Designing a minibinder against a Rhodospirillales cupin

The target is a cupin from a Rhodospirillales bacterium: MIGDFNEIDIEGGWETPEGYPPTVGSKILSGGLDEANRTGRCTLLMRYLPGTDDPRVLSHDFFEEVWVLDGEMDWLDADGGIVQHIPKNSYVCRPPHVPHGPFRSKTGCLILVNFYYADEGE

The starting binder is: QKTFKSRKDYEQYMERYEKKSKKNIRKTAKENGISDEKIEKYFNSPYYKFGYSQTYKYYEDLYKKQQKQ

Here is the predicted structure of the unmutated complex.
């Protein structure tokens, strides 16, 4: 995006991000991270096909913000029970090092994701 | 919150966890038309292995915390 509004094709052009199950697709809308220097930000769309199960419990040293634009997902406990149902218009900001997952999306979903490093780690 | 009764219980749980998650990922991927070749490429990737190592570390730390009481 170069300062203009652009219509995004949400029907195709998805690429599975490294480490994600093949039913997950992403599109980078803007930016990028430089993890070696702990700088930058990026904004992505992520699409989960119906029934997607991501069994990972992950954390990272940057902030993550998520908005559920369409569909829904569930945060699961270790035995597959639902810890939290996460409907459309749910929002979260995860500071660095906060563990998250596993997740499942029974119906599939579309989420807006923003990754960034905060200045001075503040 | 998951609790572990012993070291053996923790080890058996992690083995089941990975086995079950692979089964679920295969099933869902096939239901969405993902080829077997693409599914196996994912499971053999270093990024898959890295994601599971983080998950193992998370549950190992949880187990150790429970032993300290």
């Amino acid at each position: 995006m170069i300062g203009d509004f652009n219509e995004i094709d949400i029907e195709g052009g998805w690429e599975t991000p490294e480490g994600y199950p093949p039913t997950v697709g992403s599109k980078i809308l803007s930016g990028g991270l430089d993890e070696a220097n702990r700088t930058g930000r990026c904004t992505l769309l992520m699409r989960y096909l119906p029934g997607t199960d991501d069994p990972r419990v992950l954390s990272h040293d940057f902030f993550e913000e998520v908005w559920v634009l369409d569909g829904e997902m569930d945060w699961l406990d270790a035995d597959g029970g639902i810890v939290q149902h996460i409907p459309k218009n749910s929002y979260v900001c995860r500071p660095p090092h906060v563990p998250h997952g596993p997740f499942r999306s029974k119906t599939g979903c579309l989420i807006l994701v923003n990754f960034y490093y905060a200045d001075e780690g503040e | 919150q998951k609790t572990f009764k012993s070291r053996k219980d923790y080890e058996q749980y992690m083995e089941r966890y990975e086995k079950k998650s692979k089964k679920n990922i295969r099933k869902t991927a096939k239901e969405n038309g993902i080829s077997d070749e693409k599914i196996e490429k994912y499971f053999n990737s270093p990024y898959y292995k890295f994601g599971y190592s983080q998950t193992y570390k998370y549950y190992e730390d949880l187990y150790k915390k429970q032993q300290k009481q």

Every structure and binding change here is a computational prediction, not an observation.

In the starting binder, our first working design, Tyr17 hydrogen-bonds to the target's Pro55 backbone, Asn32 meets its Leu49 and Pro50, and Tyr42 lies against its Tyr20, Pro21 and Pro22. Tyr17→Glu, Asn32→Tyr and Tyr42→Arg: keep or toss? Toss; predicted binding worsens. No reliable placement emerges. Charged side chains may be poor substitutes for rings resting on prolines.

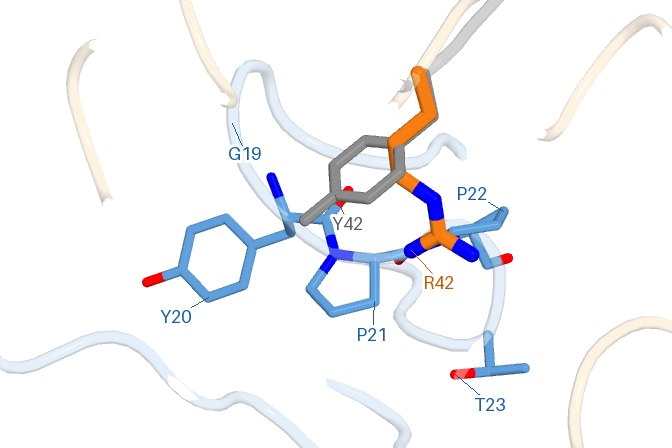
Tyr42→Arg, overlaid on the earlier pose near target residues Gly19 to Thr23, with the old side chain gray, the new orange and the target blue. Each close-up shows one of several predicted models, with close polar atoms joined by dashes; the text goes by what most predictions agree on, which may be fewer bonds.

What should we expect from Tyr17→Asp, Asn24→Lys, Glu31→Lys and Gln54→Ala? Besides Tyr17's hold on the target's Pro55, Asn24 hydrogen-bonds to its Asp53 and Gln54 touches its Leu58; Glu31 has no steady partner. Probably diminished binding. The binder's position is again uncertain, and any of these mutations could be responsible.

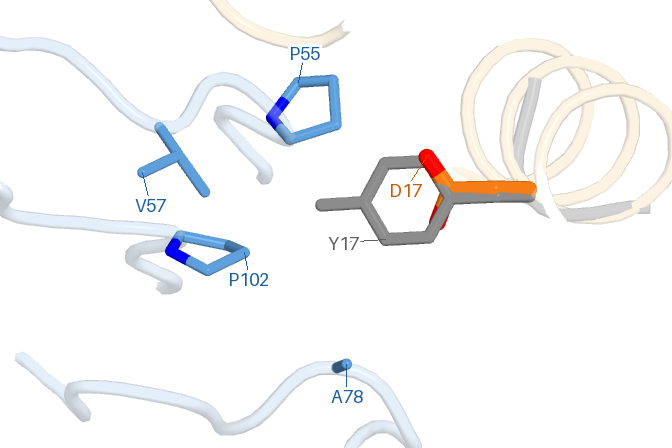
Tyr17→Asp beside the target's Pro55, Val57, Ala78 and Pro102.

Binder residues Ile34 and Tyr42 share the target's Pro22, binder Gly51 grazes its Arg56 and Leu58, and Thr55 hydrogen-bonds to its Val57 backbone. Do Ile34→Phe, Tyr42→Leu, Gly51→Glu and Thr55→Phe weaken or strengthen the grip? They weaken it, by prediction, leaving no dependable pose. Phenylalanine cannot supply threonine's side-chain hydrogen bond, which may contribute.

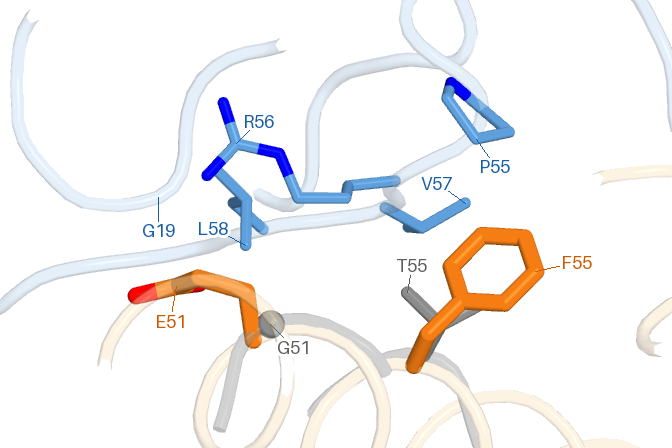
Thr55→Phe and Gly51→Glu, overlaid on the earlier pose near the target's Pro55 to Leu58.

Is the binder improved by Ile34→Met and Gly51→Pro, at those same sites, with Tyr47→Gln, where the tyrosine rests on the target's Glu18? It appears not; predicted binding hardly changes, so we leave them behind. Met34 keeps the target's Pro22, Pro51 has no lasting contact, and Gln47 hydrogen-bonds to the target backbone at Thr16 and Gly19. Losses elsewhere, at the target's Pro55 and Val57, may offset the gains.

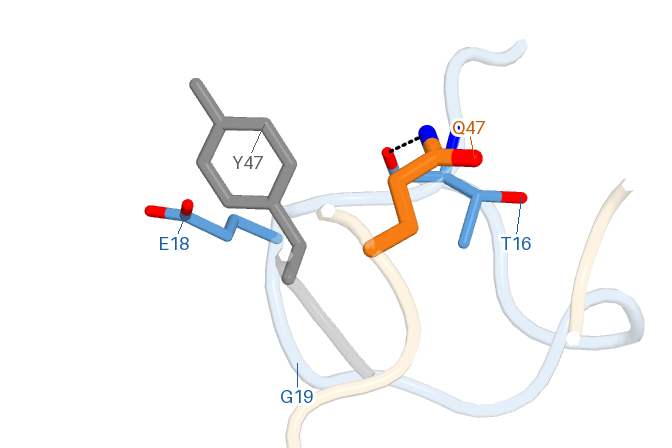
Tyr47→Gln near the target's Thr16, Glu18 and Gly19, with the old binder overlaid on the new pose.

Tyr13, in the binder's first helix, leans on the target's Ala78 and hydrogen-bonds to its backbone. Tyr13→Phe: keep or toss? Keep; predicted binding improves, giving a new working design. The ring still meets Ala78 without the hydrogen bond. Perhaps that bond never repaid the cost of taking a hydroxyl out of water.

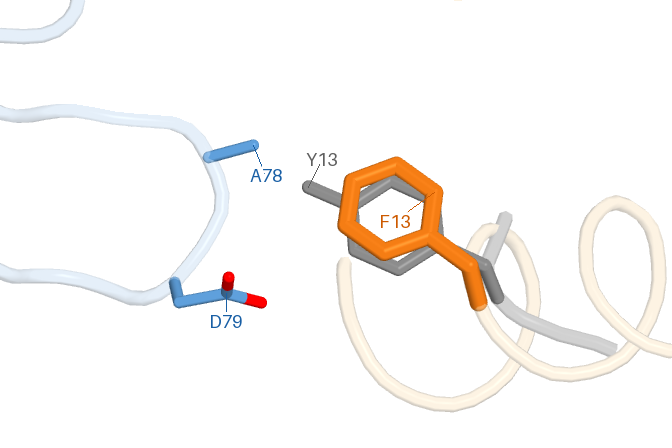
Tyr13→Phe beside the target's Ala78 and Asp79.

What is the expected outcome of Gln54→Leu, where the binder's third helix touches the target's Leu58? Probably diminished binding. Leucine keeps that contact, so the contacts leave the loss unexplained. A nonpolar neighbor does not guarantee that a greasier side chain helps.

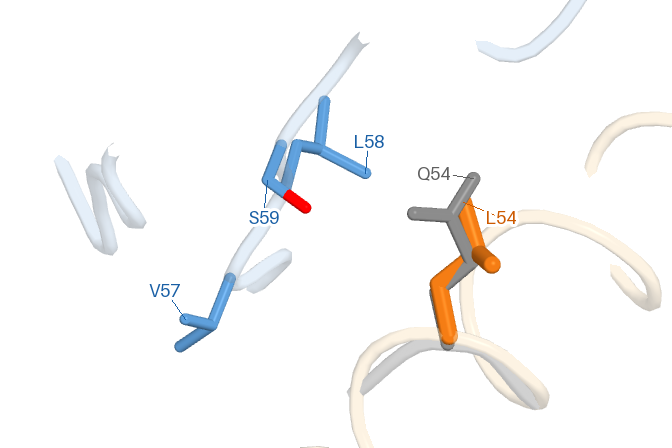
Gln54→Leu beside the target's Val57, Leu58 and Ser59.

Binder Glu31, in the first helix, has no steady target contact. Does Glu31→Ala weaken or strengthen the grip? Neither; the computed grip is essentially unchanged, and Glu31 stays. Alanine also finds no partner, though binder Ile34 picks up the target's Thr23. This position seems to contribute little.

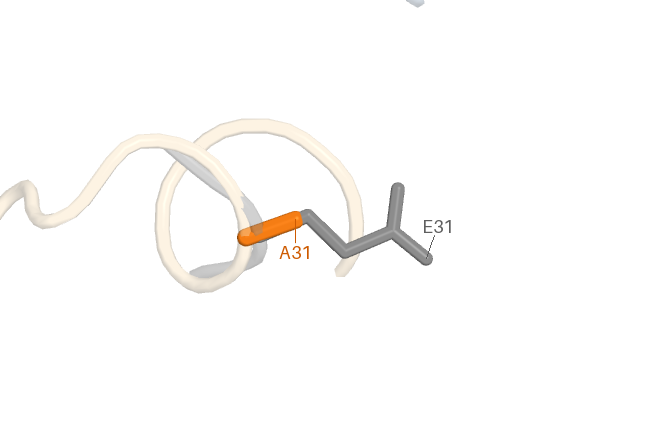
Glu31→Ala, with no target residue near enough to draw.

Is the binder improved by Phe13→Tyr, Tyr17→Arg, Ile25→Arg and Gln54→Glu? Among target residues, Phe13 touches Ala78, Tyr17 touches Pro55 and Ala78, Ile25 touches Pro21 and Pro55, and Gln54 touches Leu58. It appears not; predicted binding worsens. Arg25 keeps both prolines, but Arg17 retains only the backbone hydrogen bond, and Glu54 merely brushes the target. Thinner nonpolar contact may matter, as may undoing the earlier gain at position 13.

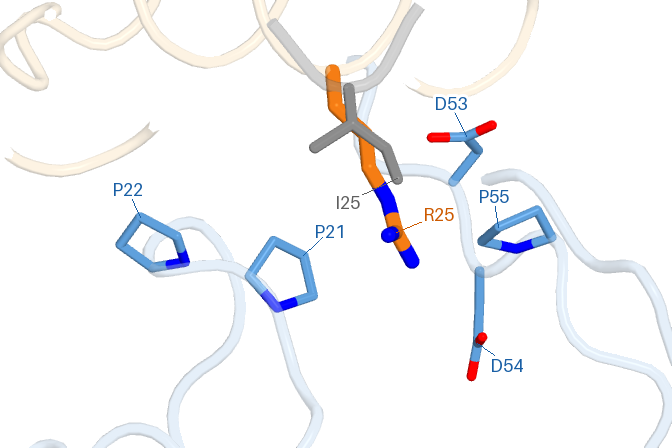
Ile25→Arg near the target's Pro21, Pro22, Asp53 and Pro55.

Return to binder Tyr17 on the target's Pro55 and Ala78, Asn32 on its Leu49 and Pro50, and Ile34 on its Pro22. Tyr17→Trp, Asn32→Ile and Ile34→Tyr: keep or toss? Toss; predicted binding worsens sharply, with no trustworthy pose. Larger rings may crowd these sites, and isoleucine lacks the amide that can hydrogen-bond to Pro50's backbone.

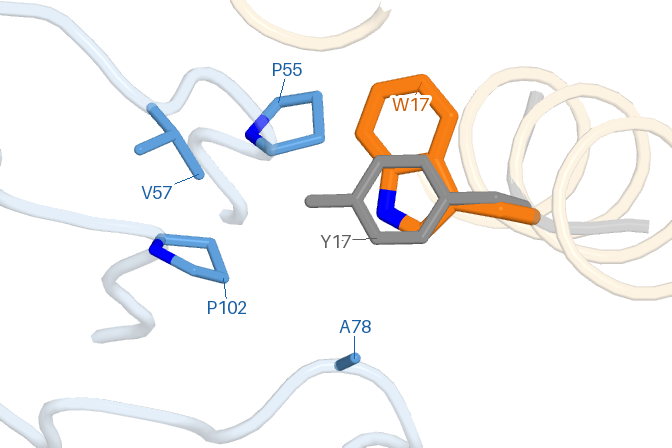
Tyr17→Trp, overlaid on the earlier pose near the target's Pro55, Val57, Ala78 and Pro102.

Binder Thr28 sits against the target's Gly51, Tyr48 skims its Gly19, and Tyr52 now has no steady partner. What should we expect from Thr28→Ala, Tyr48→Phe and Tyr52→Met? Probably much improved binding, and this becomes the working design. Ala28 and Phe48 keep their predecessors' contacts, while Met52 lightly meets the target's Pro55. Elsewhere, binder Tyr42 gains a hydrogen bond to Gly19's backbone. Smaller, less polar side chains may let the binder settle better, though no mutation can be credited alone.

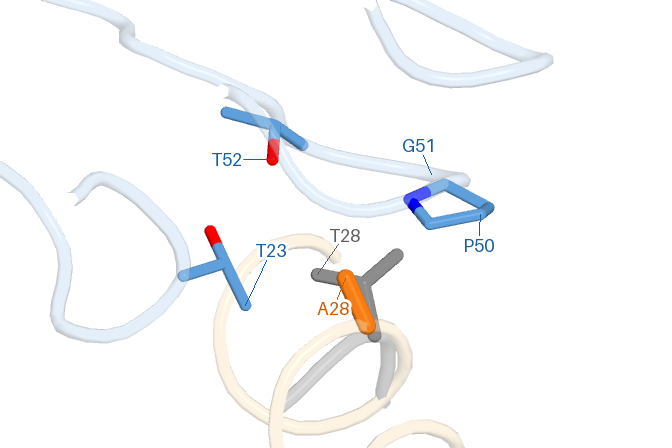
Thr28→Ala near the target's Thr23, Pro50, Gly51 and Thr52.

Does Ala29→Gly, where the binder's first helix brushes the target's Pro22 and Thr23, weaken or strengthen the grip? Neither, by prediction, so we keep alanine. Glycine brushes only Thr23, while binder Ile39 reaches Pro22 and Ile25 reaches the target's Asp53. The methyl group seems dispensable.

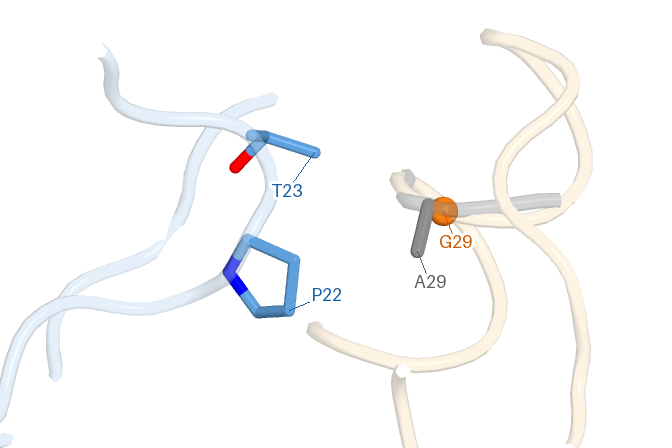
Ala29→Gly beside the target's Pro22 and Thr23.

Is the binder improved by Phe13→Met, Tyr17→Phe, Ala28→Arg and Tyr59→Trp? These positions contact, respectively, the target's Ala78, its Pro55, its Gly51, and its Val57 and Ala78. It appears not; predicted binding is far worse. Met13 adds the target's Asp79, Phe17 adds Ala78 and Pro102, and Trp59 adds Asp77 and Pro102. Yet the hydrogen bonds from binder positions 17 and 42 vanish, suggesting that extra contact cannot replace a good fit.

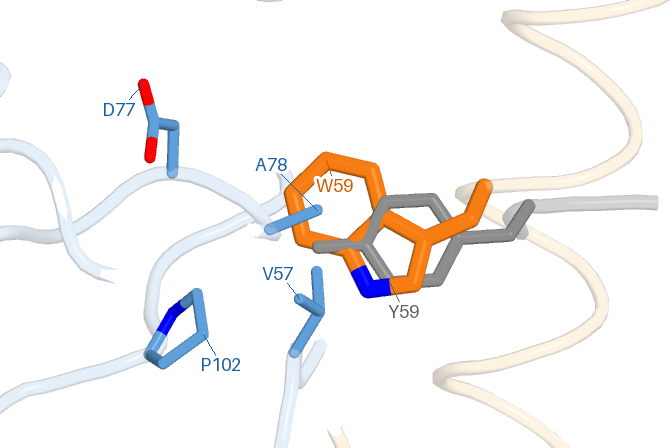
Tyr59→Trp among the target's Val57, Asp77, Ala78 and Pro102.

Binder Tyr17 and Ile25 share the target's Pro55, Ile34 meets its Pro22 and Thr23, and Tyr59 spans its Val57 and Ala78. Tyr17→Trp, Ile25→Phe, Ile34→Val and Tyr59→Asn: keep or toss? Toss; predicted binding drops steeply, and the model cannot place the binder reliably. Possibly the larger rings crowd Pro55 while asparagine leaves Val57 uncovered.

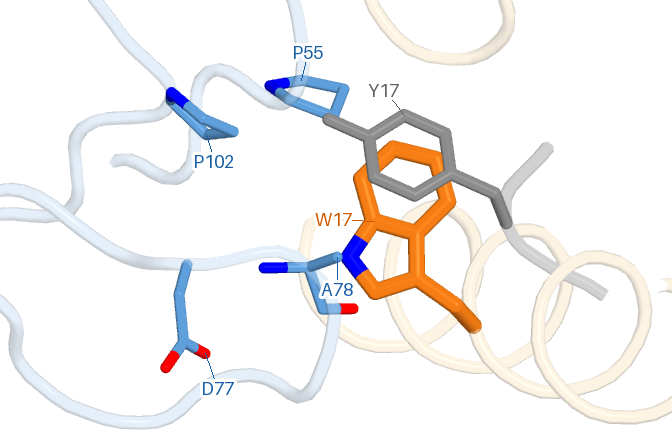
Tyr17→Trp near the target's Pro55, Asp77, Ala78 and Pro102.

What should we expect from Tyr17→Phe, Tyr42→Lys and Tyr59→Leu? These binder tyrosines cover, respectively, the target's Pro55, its Gly19 to Pro22 loop, and its Val57 and Ala78. Probably greatly diminished binding. No convincing pose results. Tyr17 and Tyr42 each combine a flat ring with a hydrogen bond to the target backbone, and losing that combination is a plausible cause.

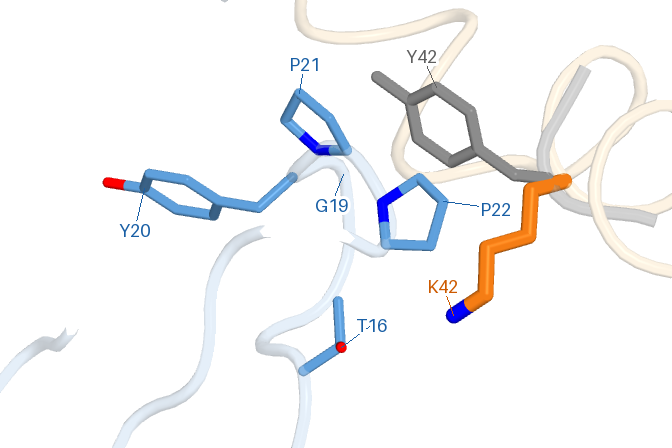
Tyr42→Lys, overlaid on the earlier pose near the target's Thr16 and Gly19 to Pro22.

Binder Tyr10 and Glu18 have no steady partners, Ala29 grazes the target's Pro22 and Thr23, and Tyr47 rests on and hydrogen-bonds to the target's Glu18. Do Tyr10→Phe, Glu18→Val, Ala29→Gly and Tyr47→Trp weaken or strengthen the grip? They strengthen it, by prediction, and all join the working design. Trp47 gives up the hydrogen bond but covers the target's Glu18 and Gly19, while binder Met52 settles against its Pro55 and Arg56. Phe10 and Val18 make no steady contact, and Gly29 alone was neutral, so the broader ring is a likely, though unproven, contributor.

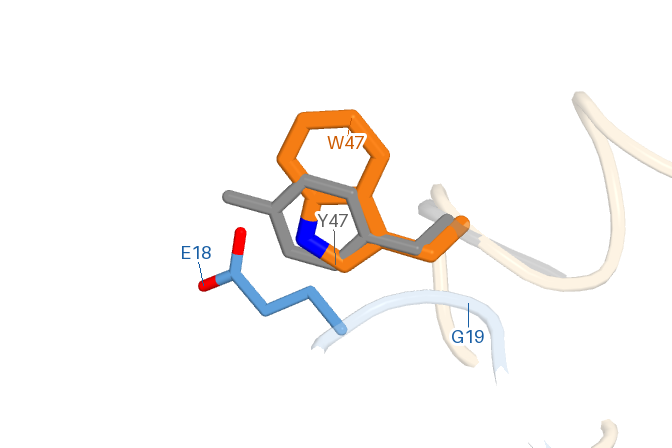
Tyr47→Trp beside the target's Glu18 and Gly19.

Is the binder improved by Ile34→Leu, Thr55→Ser and Tyr58→Leu? Ile34 meets the target's Pro22 and Thr23, Thr55 touches its Val57 and hydrogen-bonds to that backbone, and Tyr58 spans its Val57 and Pro99. It appears not; predicted binding is much worse. Leu34 keeps its partners, and Ser55 adds a hydrogen bond to the target's Pro55 backbone. But Ser55 loses the nonpolar contact with Val57 and binder Leu58 falls short of Pro99, suggesting that this patch needs fuller coverage.

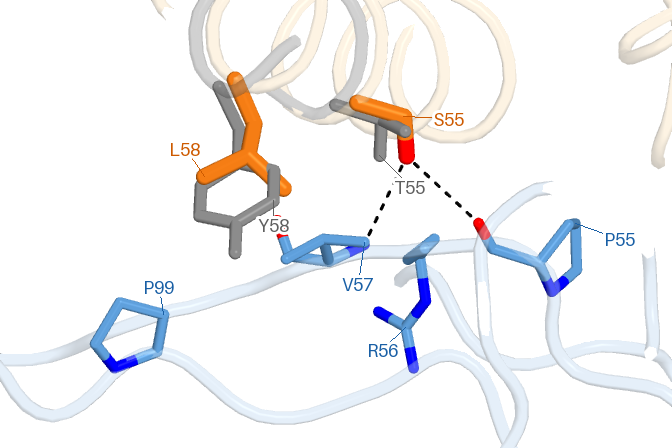
Thr55→Ser and Tyr58→Leu near the target's Pro55, Arg56, Val57 and Pro99.

The best design therefore carries Tyr10→Phe, Tyr13→Phe, Glu18→Val, Thr28→Ala, Ala29→Gly, Tyr47→Trp, Tyr48→Phe and Tyr52→Met. It is predicted to bind far better than the start, with a confidently modelled interface.

Its sequence is: QKTFKSRKDFEQFMERYVKKSKKNIRKAGKENGISDEKIEKYFNSPWFKFGMSQTYKYYEDLYKKQQKQ

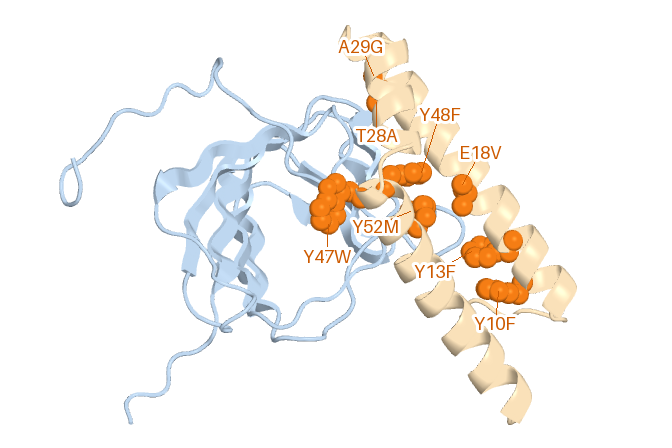
The final complex, with the target pale blue, the binder pale orange and the changed side chains as orange spheres.

What, then, does this target want? The predictions favor nonpolar cover for its proline-rich loops, anchored by hydrogen bonds to its backbone. On the binder, that means tyrosine at 17 against Pro55 and at 42 along Gly19 to Pro22, with isoleucines at 25 and 34 nearby and asparagine at 32 for Pro50. The target's Val57 suits threonine at 55 and tyrosines at 58 and 59, and its Ala78 favors phenylalanine at 13. Small Ala28, flexible Met52 and broad Trp47 also belong to improving designs, though only in combination.

The predictions discourage leucine at binder position 54 and, less certainly because those mutations came in groups, replacing Tyr17 or Tyr42, setting charges against the prolines, or trimming the side chains around the target's Val57.